Designing a minibinder against Secernin-3-like

What should a binder do with a lone acidic side chain at the edge of a greasy surface? The target, Secernin-3-like from bony vertebrates, poses that question with an aspartate in a loop, close to aromatic and aliphatic residues that offer no charge at all. The binder is a 71-residue chain of three helices. Every structure here is modelled, and every verdict on binding is a prediction drawn from those models, not a measurement.

Target sequence: MHMYLMVLKIISLGNITFETMMEILRDKPSGINMEGEFLTTASMVSVLPQDSSLPCIHFFTGTPDPERSIFKPFIFVPHISQLLDTSSPTFELEDPVKKKTHFKPDRRHPLYQKHQQALEVGDHNKEKAKTMLDNMRKLEKELLKKMESILQNKHLDVDEIVNLFPQCTKDEIRIYKSNISS
Starting binder, the first reference: SRAARAAEIPARYFGLPRRVPSRDGVRRQVRRQMEKIEAALRRRGLRLTPAEREAMRRGMAEVLSGARARR

Modelled complex:
Amino acid sequence: MHMYLMVLKIISLGNITFETMMEILRDKPSGINMEGEFLTTASMVSVLPQDSSLPCIHFFTGTPDPERSIFKPFIFVPHISQLLDTSSPTFELEDPVKKKTHFKPDRRHPLYQKHQQALEVGDHNKEKAKTMLDNMRKLEKELLKKMESILQNKHLDVDEIVNLFPQCTKDEIRIYKSNISS
Amino acid sequence: SRAARAAEIPARYFGLPRRVPSRDGVRRQVRRQMEKIEAALRRRGLRLTPAEREAMRRGMAEVLSGARARR
């Protein structure tokens, strides 16, 4: 199985916002989600400030099909790679490996599997699909507000930044589990 | 570069597999995506200035090339 990361990058643009770019990635007539040389496994929108002292912000889905995914904010600060690695092993160890797997590697985060299971439920139940999508859009909006709150602080709180992306992912998985169970 | 690491860190967090594209593959993908983005913006009544377009093109190439630089 060959999977590729599809990435669209946005440098700080005048009247074009990162929300506009998310809409473009979700736009079926554009053909952007369709296959090319890279199979899409995730989507990303990036805000790269011209002022290099400002943090880059990346909105990453971690799941295919951007119309039915959440763009999760990731604030890129110095040493984030190291700090994030410390936060992530808990997710890998507890839930996905124990249950079963159709995946060959056992170190994948459970997000992909839960996302696919929830989409399959929705494919057979339009009411559940609509409810889940509505909840996903509400969550995405809330996550953007949380990100903006963190960035408005005069002194960036590293703990809030490091925990934002994992917490967003946890909240997203809750939506999928609820859809699967109901 | 900062742009290249931007994609790699969250992809690694989720354990997403990545294939390393060739240099020509990066160029083709950037060209195709830019064409589709500009068409979608035009349908929405928006346009990139030449400076914005070049900045977006360069940023995309950096991110895709960073995926190529993995060991």

The aspartate is the target's D27, and the binder's R43 and R44, both on helix 2, form salt bridges with it. Helix 1 lies over an aromatic patch: its F14 reaches the target's F60, H109 and F165, and its P10 touches F60 and F165. Helix 3 runs near the target's loop residues V7, L8, K9 and I11.

Begin on helix 1. The binder's R5 lies against the target's F76. What happens if R5Q removes the charge but keeps a polar side chain?
Prediction: R5Q scores level with the reference, which stays as it is. Q5 still rests on F76, though the binder's I37 loses its touch on the target's M21. Since the F76 contact survives, the positive charge at position 5 probably matters little.

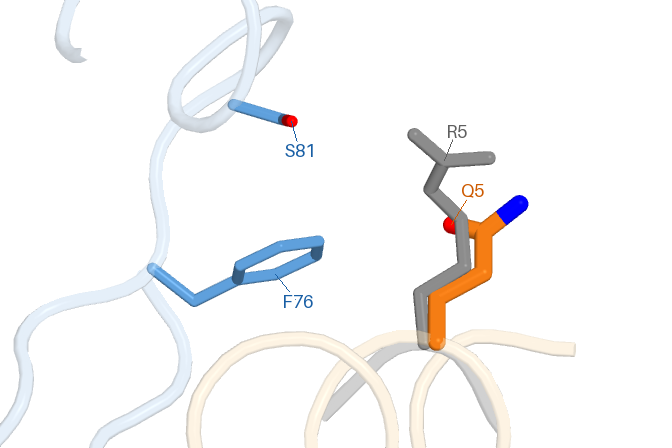
Close-up of R5Q with the target's F76 and S81; the old side chain is gray, the new one orange and the target blue. These views use one predicted model apiece and draw its polar contacts as dashes; the description keeps to bonds found in a majority of the models.

Turn to the aspartate. The binder's R43 makes a salt bridge with D27. Does R43K, which keeps the charge on a different side chain, serve as well?
Prediction: in silico, R43K neither outperforms nor underperforms the reference, so R43 stays. K43 settles into no lasting contact, while its neighbor R44 keeps its bridge to D27 and gains a touch on the target's I24. A positive charge near D27 may be enough here, even without a firm bridge from position 43.

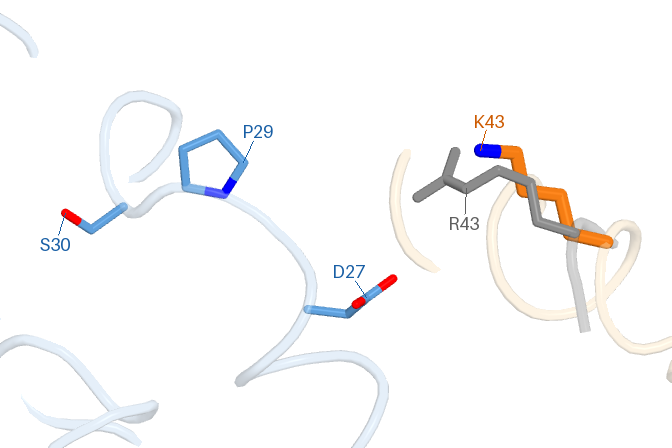
Close-up of R43K with the target's D27, P29 and S30.

On helix 3, the binder's M56 only grazes the target's K9 and M21. Would M56T, smaller and able to hydrogen-bond, do more?
Prediction: M56T is expected to leave binding about where it was, and the reference is unchanged. The T56 side chain hydrogen-bonds to the backbone of K9, but I37 again loses M21. The polar gain is perhaps offset by the loss of greasy bulk.

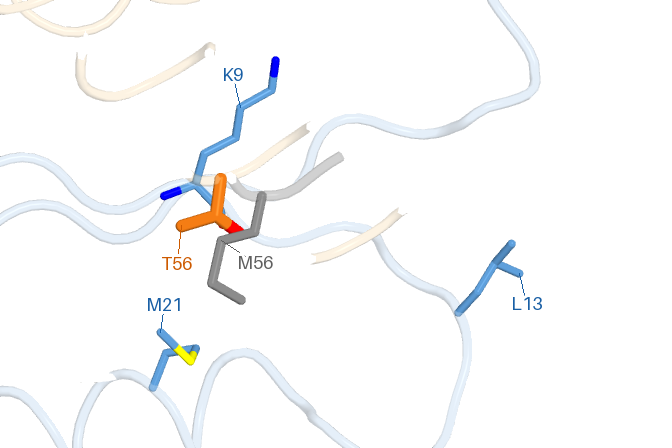
Close-up of M56T with the target's K9, L13 and M21.

In the loop between helices 2 and 3, the binder's L48 sits against the target's I16. What does L48I change, when the two side chains have the same atoms in a different arrangement?
Prediction: very little, as L48I ties with the reference and is not carried forward. I48 keeps I16, and elsewhere the binder's Q29 lets go of the target's F38. Size and greasiness are matched, which likely explains the even result.

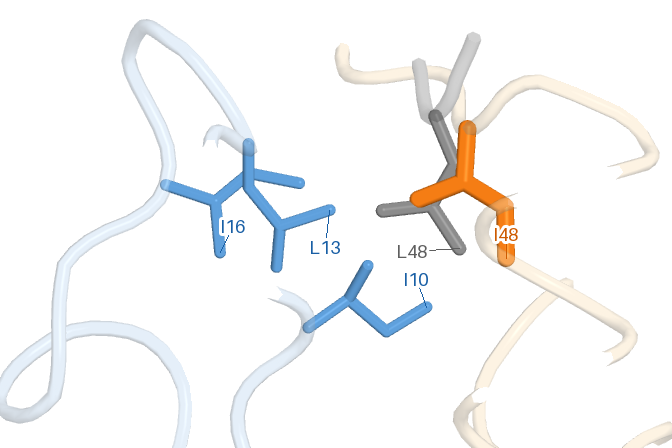
Close-up of L48I with the target's I10, L13 and I16.

This step has two substitutions on helix 3, E52Q + M56Q. The binder's E52 brushes the target's L13 and G14, and M56 brushes K9 and M21. What do two neutral, polar side chains bring?
Prediction: E52Q + M56Q scores above the reference and replaces it, so both glutamines are carried forward. The Q52 side chain hydrogen-bonds to the backbone of L13 and rests on that residue. The Q56 side chain hydrogen-bonds to the backbone of K9 and I11 and touches I10. There are losses too, including a backbone hydrogen bond between F14 and H109. Glutamine probably suits this stretch because it can pair with exposed backbone without carrying a charge, but the two changes came together and the credit can't be divided.

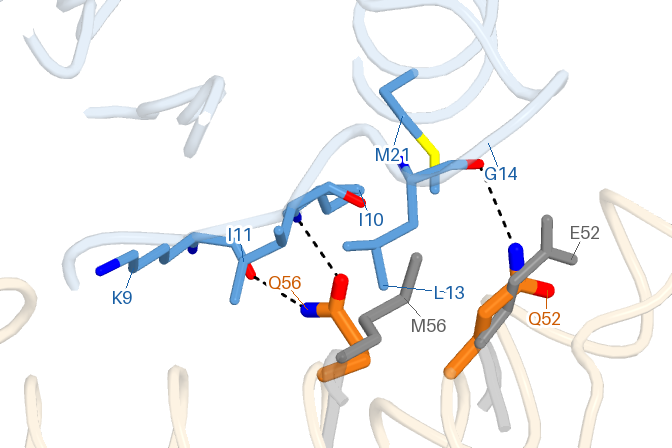
Close-up of E52Q + M56Q with the target's K9, I10, I11, L13, G14 and M21.

Just past helix 1, the binder's L16 leans on the target's F60. Does it matter if L16I moves the branch point of that side chain?
Prediction: L16I performs on a par with the reference, and L16 remains. I16 holds F60 and also reaches G62. One more contact with a small glycine probably adds little when the greasy character is the same.

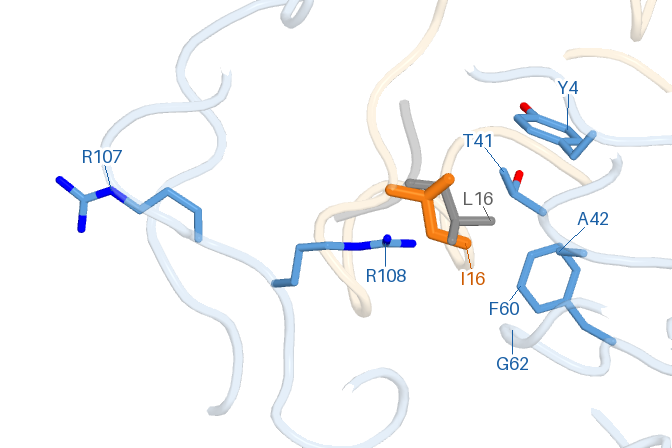
Close-up of L16I with the target's Y4, T41, A42, F60, G62, R107 and R108.

Now a pair set far apart, Q29R + L48F. The binder's Q29 on helix 2 skims the target's M34 and F38, and L48 skims I16. Can a charge and a larger ring make more of these places?
Prediction: the pair is not expected to shift binding noticeably, and neither substitution is kept. Yet R29 forms a salt bridge with the target's E35 and touches Y4, F48 sits firmly on I16, and the F14 backbone bond to H109 returns. Contacts alone would suggest a gain. One possible reason is that charged groups must give up water to pair, which can cancel much of the benefit.

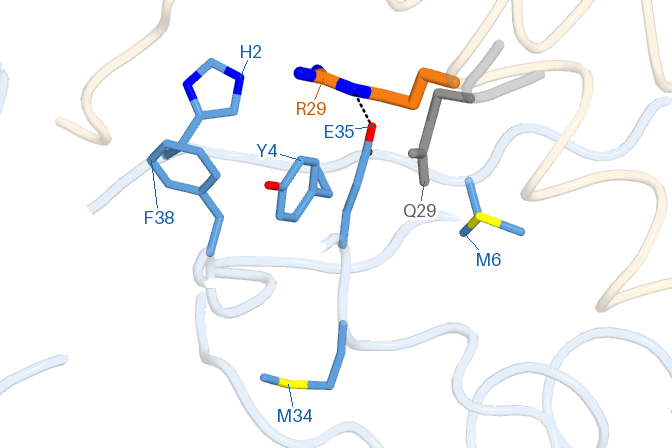
Close-up of Q29R, from the step Q29R + L48F, with the target's H2, Y4, M6, M34, E35 and F38.

The binder's R32, also on helix 2, has only a glancing touch on the target's M34. What if R32E reverses its charge?
Prediction: R32E comes out even with the reference, so R32 stays. E32 has no lasting contact with the target. A side chain that contributes so little contact can probably change its charge at little cost.

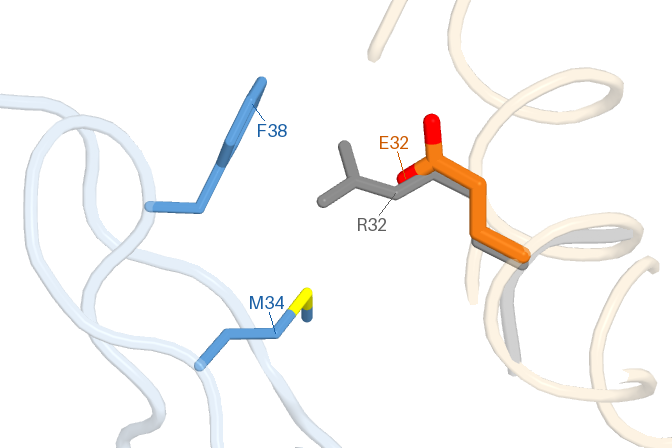
Close-up of R32E with the target's M34 and F38.

Return to position 43, where the binder's R43 bridges to D27. Can R43Y replace the charge with an aromatic ring?
Prediction: R43Y is predicted to diminish binding, and the arginine is retained. Y43 finds no stable partner, and the Q52 hydrogen bond to L13 disappears as well. Lysine also lacked a firm contact here but held level, so the likely difference is the positive charge that tyrosine lacks. The lysine was tried on an earlier reference, so the comparison is not perfectly clean.

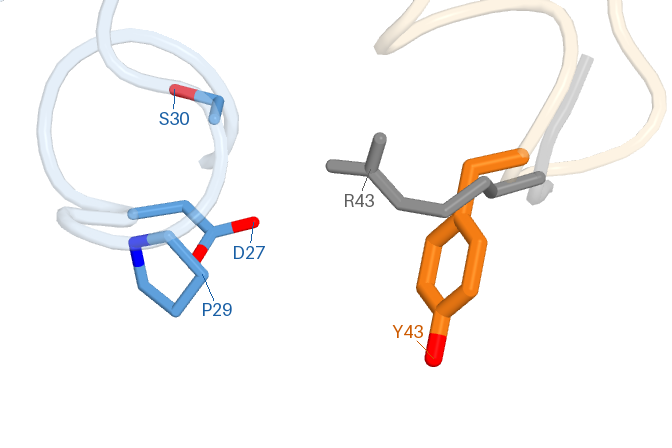
Close-up of R43Y with the target's D27, P29 and S30.

On helix 3, the binder's M60 lightly touches the target's K9. Is so slight a contact expendable, as M60A would test?
Prediction: M60A scores below the reference, and the methionine stays. A60 reaches nothing on the target, and Q52 again loses its bond to L13. The probable cause is the loss of greasy bulk, though the faint original contact does not fully explain the drop.

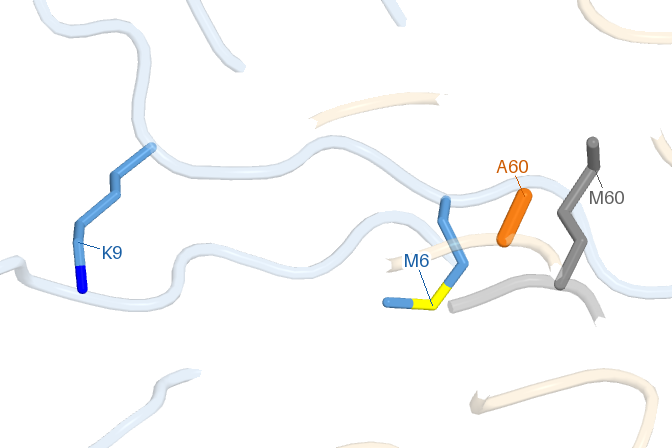
Close-up of M60A with the target's M6 and K9.

Back on helix 1, the binder's P10 touches the target's F60 and F165. What does P10L do with a longer, more flexible greasy side chain?
Prediction: P10L outperforms the reference in silico and becomes part of it, alongside Q52 and Q56. L10 keeps F60 and F165 and adds F74. R5 regains F76 and Q56 touches K9, while I9 gives up F74, F14 gives up K72 and Q52 gives up its hydrogen bond to L13. The longer side chain likely covers more of the aromatic patch.

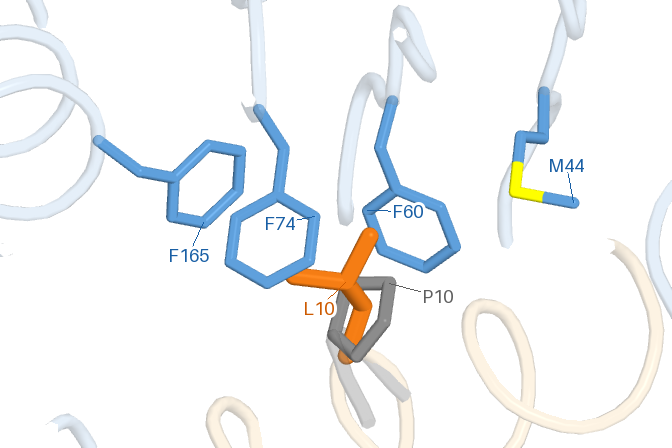
Close-up of P10L with the target's M44, F60, F74 and F165.

With L10 in place, does Q29R + L48F behave differently? In this reference the binder's Q29 rests on F38, and L48 still only skims I16.
Prediction: again there is no clear change, and the pair is left out. R29 bridges to E35 and F48 sits on I16. Q33 bonds to E35 and Q52 recovers its bond to L13, but the binder's L46 loses I16. As before, the added salt bridge probably pays for itself in lost water.

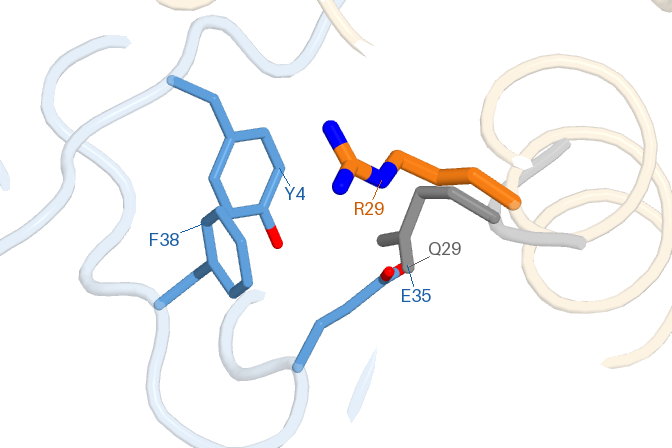
Close-up of Q29R, from the step Q29R + L48F, with the target's Y4, E35 and F38.

The side chain of the binder's Q33, on helix 2, hydrogen-bonds to the backbone of the target's I32. Would Q33M do better by going greasy?
Prediction: Q33M matches the reference, and Q33 is kept. M33 rests on the target's M6, and M60 picks up V7, but K36 loses its hydrogen bond to the backbone of G31. Greasy contact seems to be traded for polar contact, with no clear net gain.

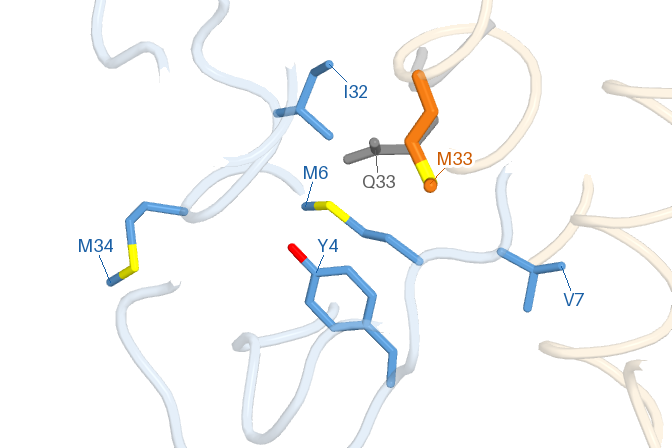
Close-up of Q33M with the target's Y4, M6, V7, I32 and M34.

Position 32 comes up again, with the binder's R32 just brushing the target's E37. Can R32Y, with both a ring and a hydroxyl, find more to hold?
Prediction: R32Y is rated about equal to the reference, which keeps its arginine. The Y32 side chain hydrogen-bonds to the backbone of G31 and to N33. K36 meanwhile loses its own bond to G31 and touches S30 instead. One hydrogen bond to G31 appears to replace another, which may be why the gain does not show.

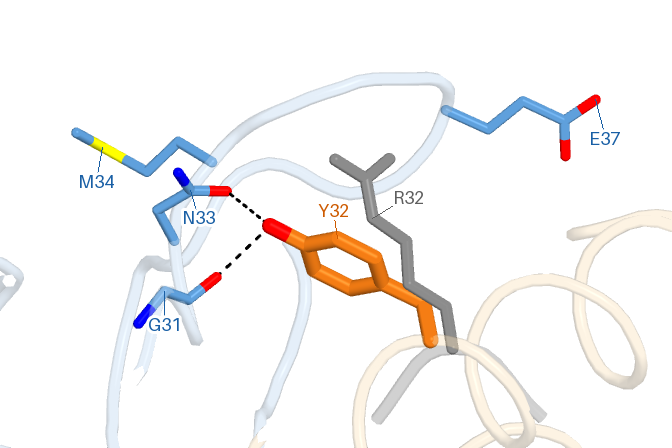
Close-up of R32Y with the target's G31, N33, M34 and E37.

And position 5, where the binder's R5 lies on F76: does R5Y gain by setting ring against ring?
Prediction: R5Y lands level with the reference, so R5 remains. Y5 keeps F76, and the binder's P17 loses the target's M3. Arginine, glutamine and tyrosine all hold this contact, so the position probably has no strong preference among them.

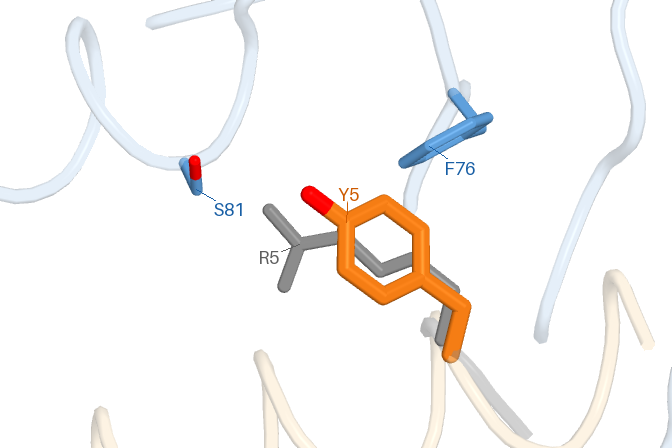
Close-up of R5Y with the target's F76 and S81.

The best design overall is therefore the start plus E52Q, M56Q and P10L, and it is predicted to score far above the start.

Final binder: SRAARAAEILARYFGLPRRVPSRDGVRRQVRRQMEKIEAALRRRGLRLTPAQREAQRRGMAEVLSGARARR

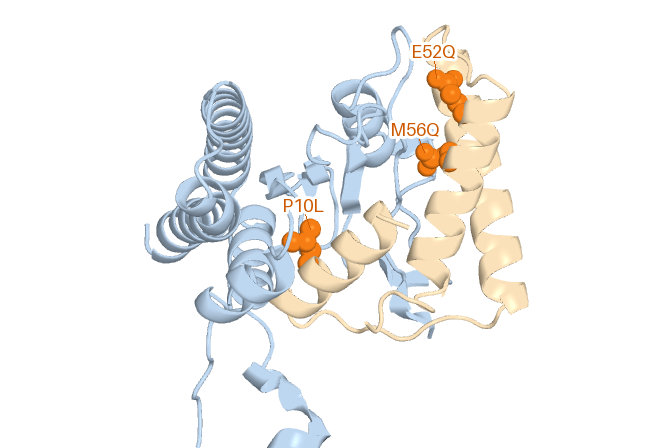
The whole final complex, with the target pale blue, the binder pale orange and the side chains that differ from the start as orange spheres.

What, then, does this target want from a binder? The predictions favor a greasy side chain at binder position 10, with leucine ahead of proline, facing F60, F74 and F165. Y13 and F14 cover the same aromatic region in the final model, but neither was varied, so their importance is inferred from contacts alone. Near D27, position 43 should carry a positive charge: lysine holds level with arginine, while tyrosine falls behind. On helix 3, glutamines at 52 and 56 are favored as a pair, with their separate shares unknown; threonine alone at 56 brought no clear change. Position 60 should keep the bulk of methionine and not shrink to alanine.

Elsewhere there is freedom. Position 5 accepts arginine, glutamine or tyrosine, position 32 accepts arginine, glutamate or tyrosine, and position 33 accepts glutamine or methionine. Leucine and isoleucine are interchangeable at 16 and 48. Arginine at 29 and phenylalanine at 48 were tried only together, with no clear gain. The habit to avoid is counting each new contact as progress: several substitutions here add a hydrogen bond or a salt bridge and are still predicted to bind no better.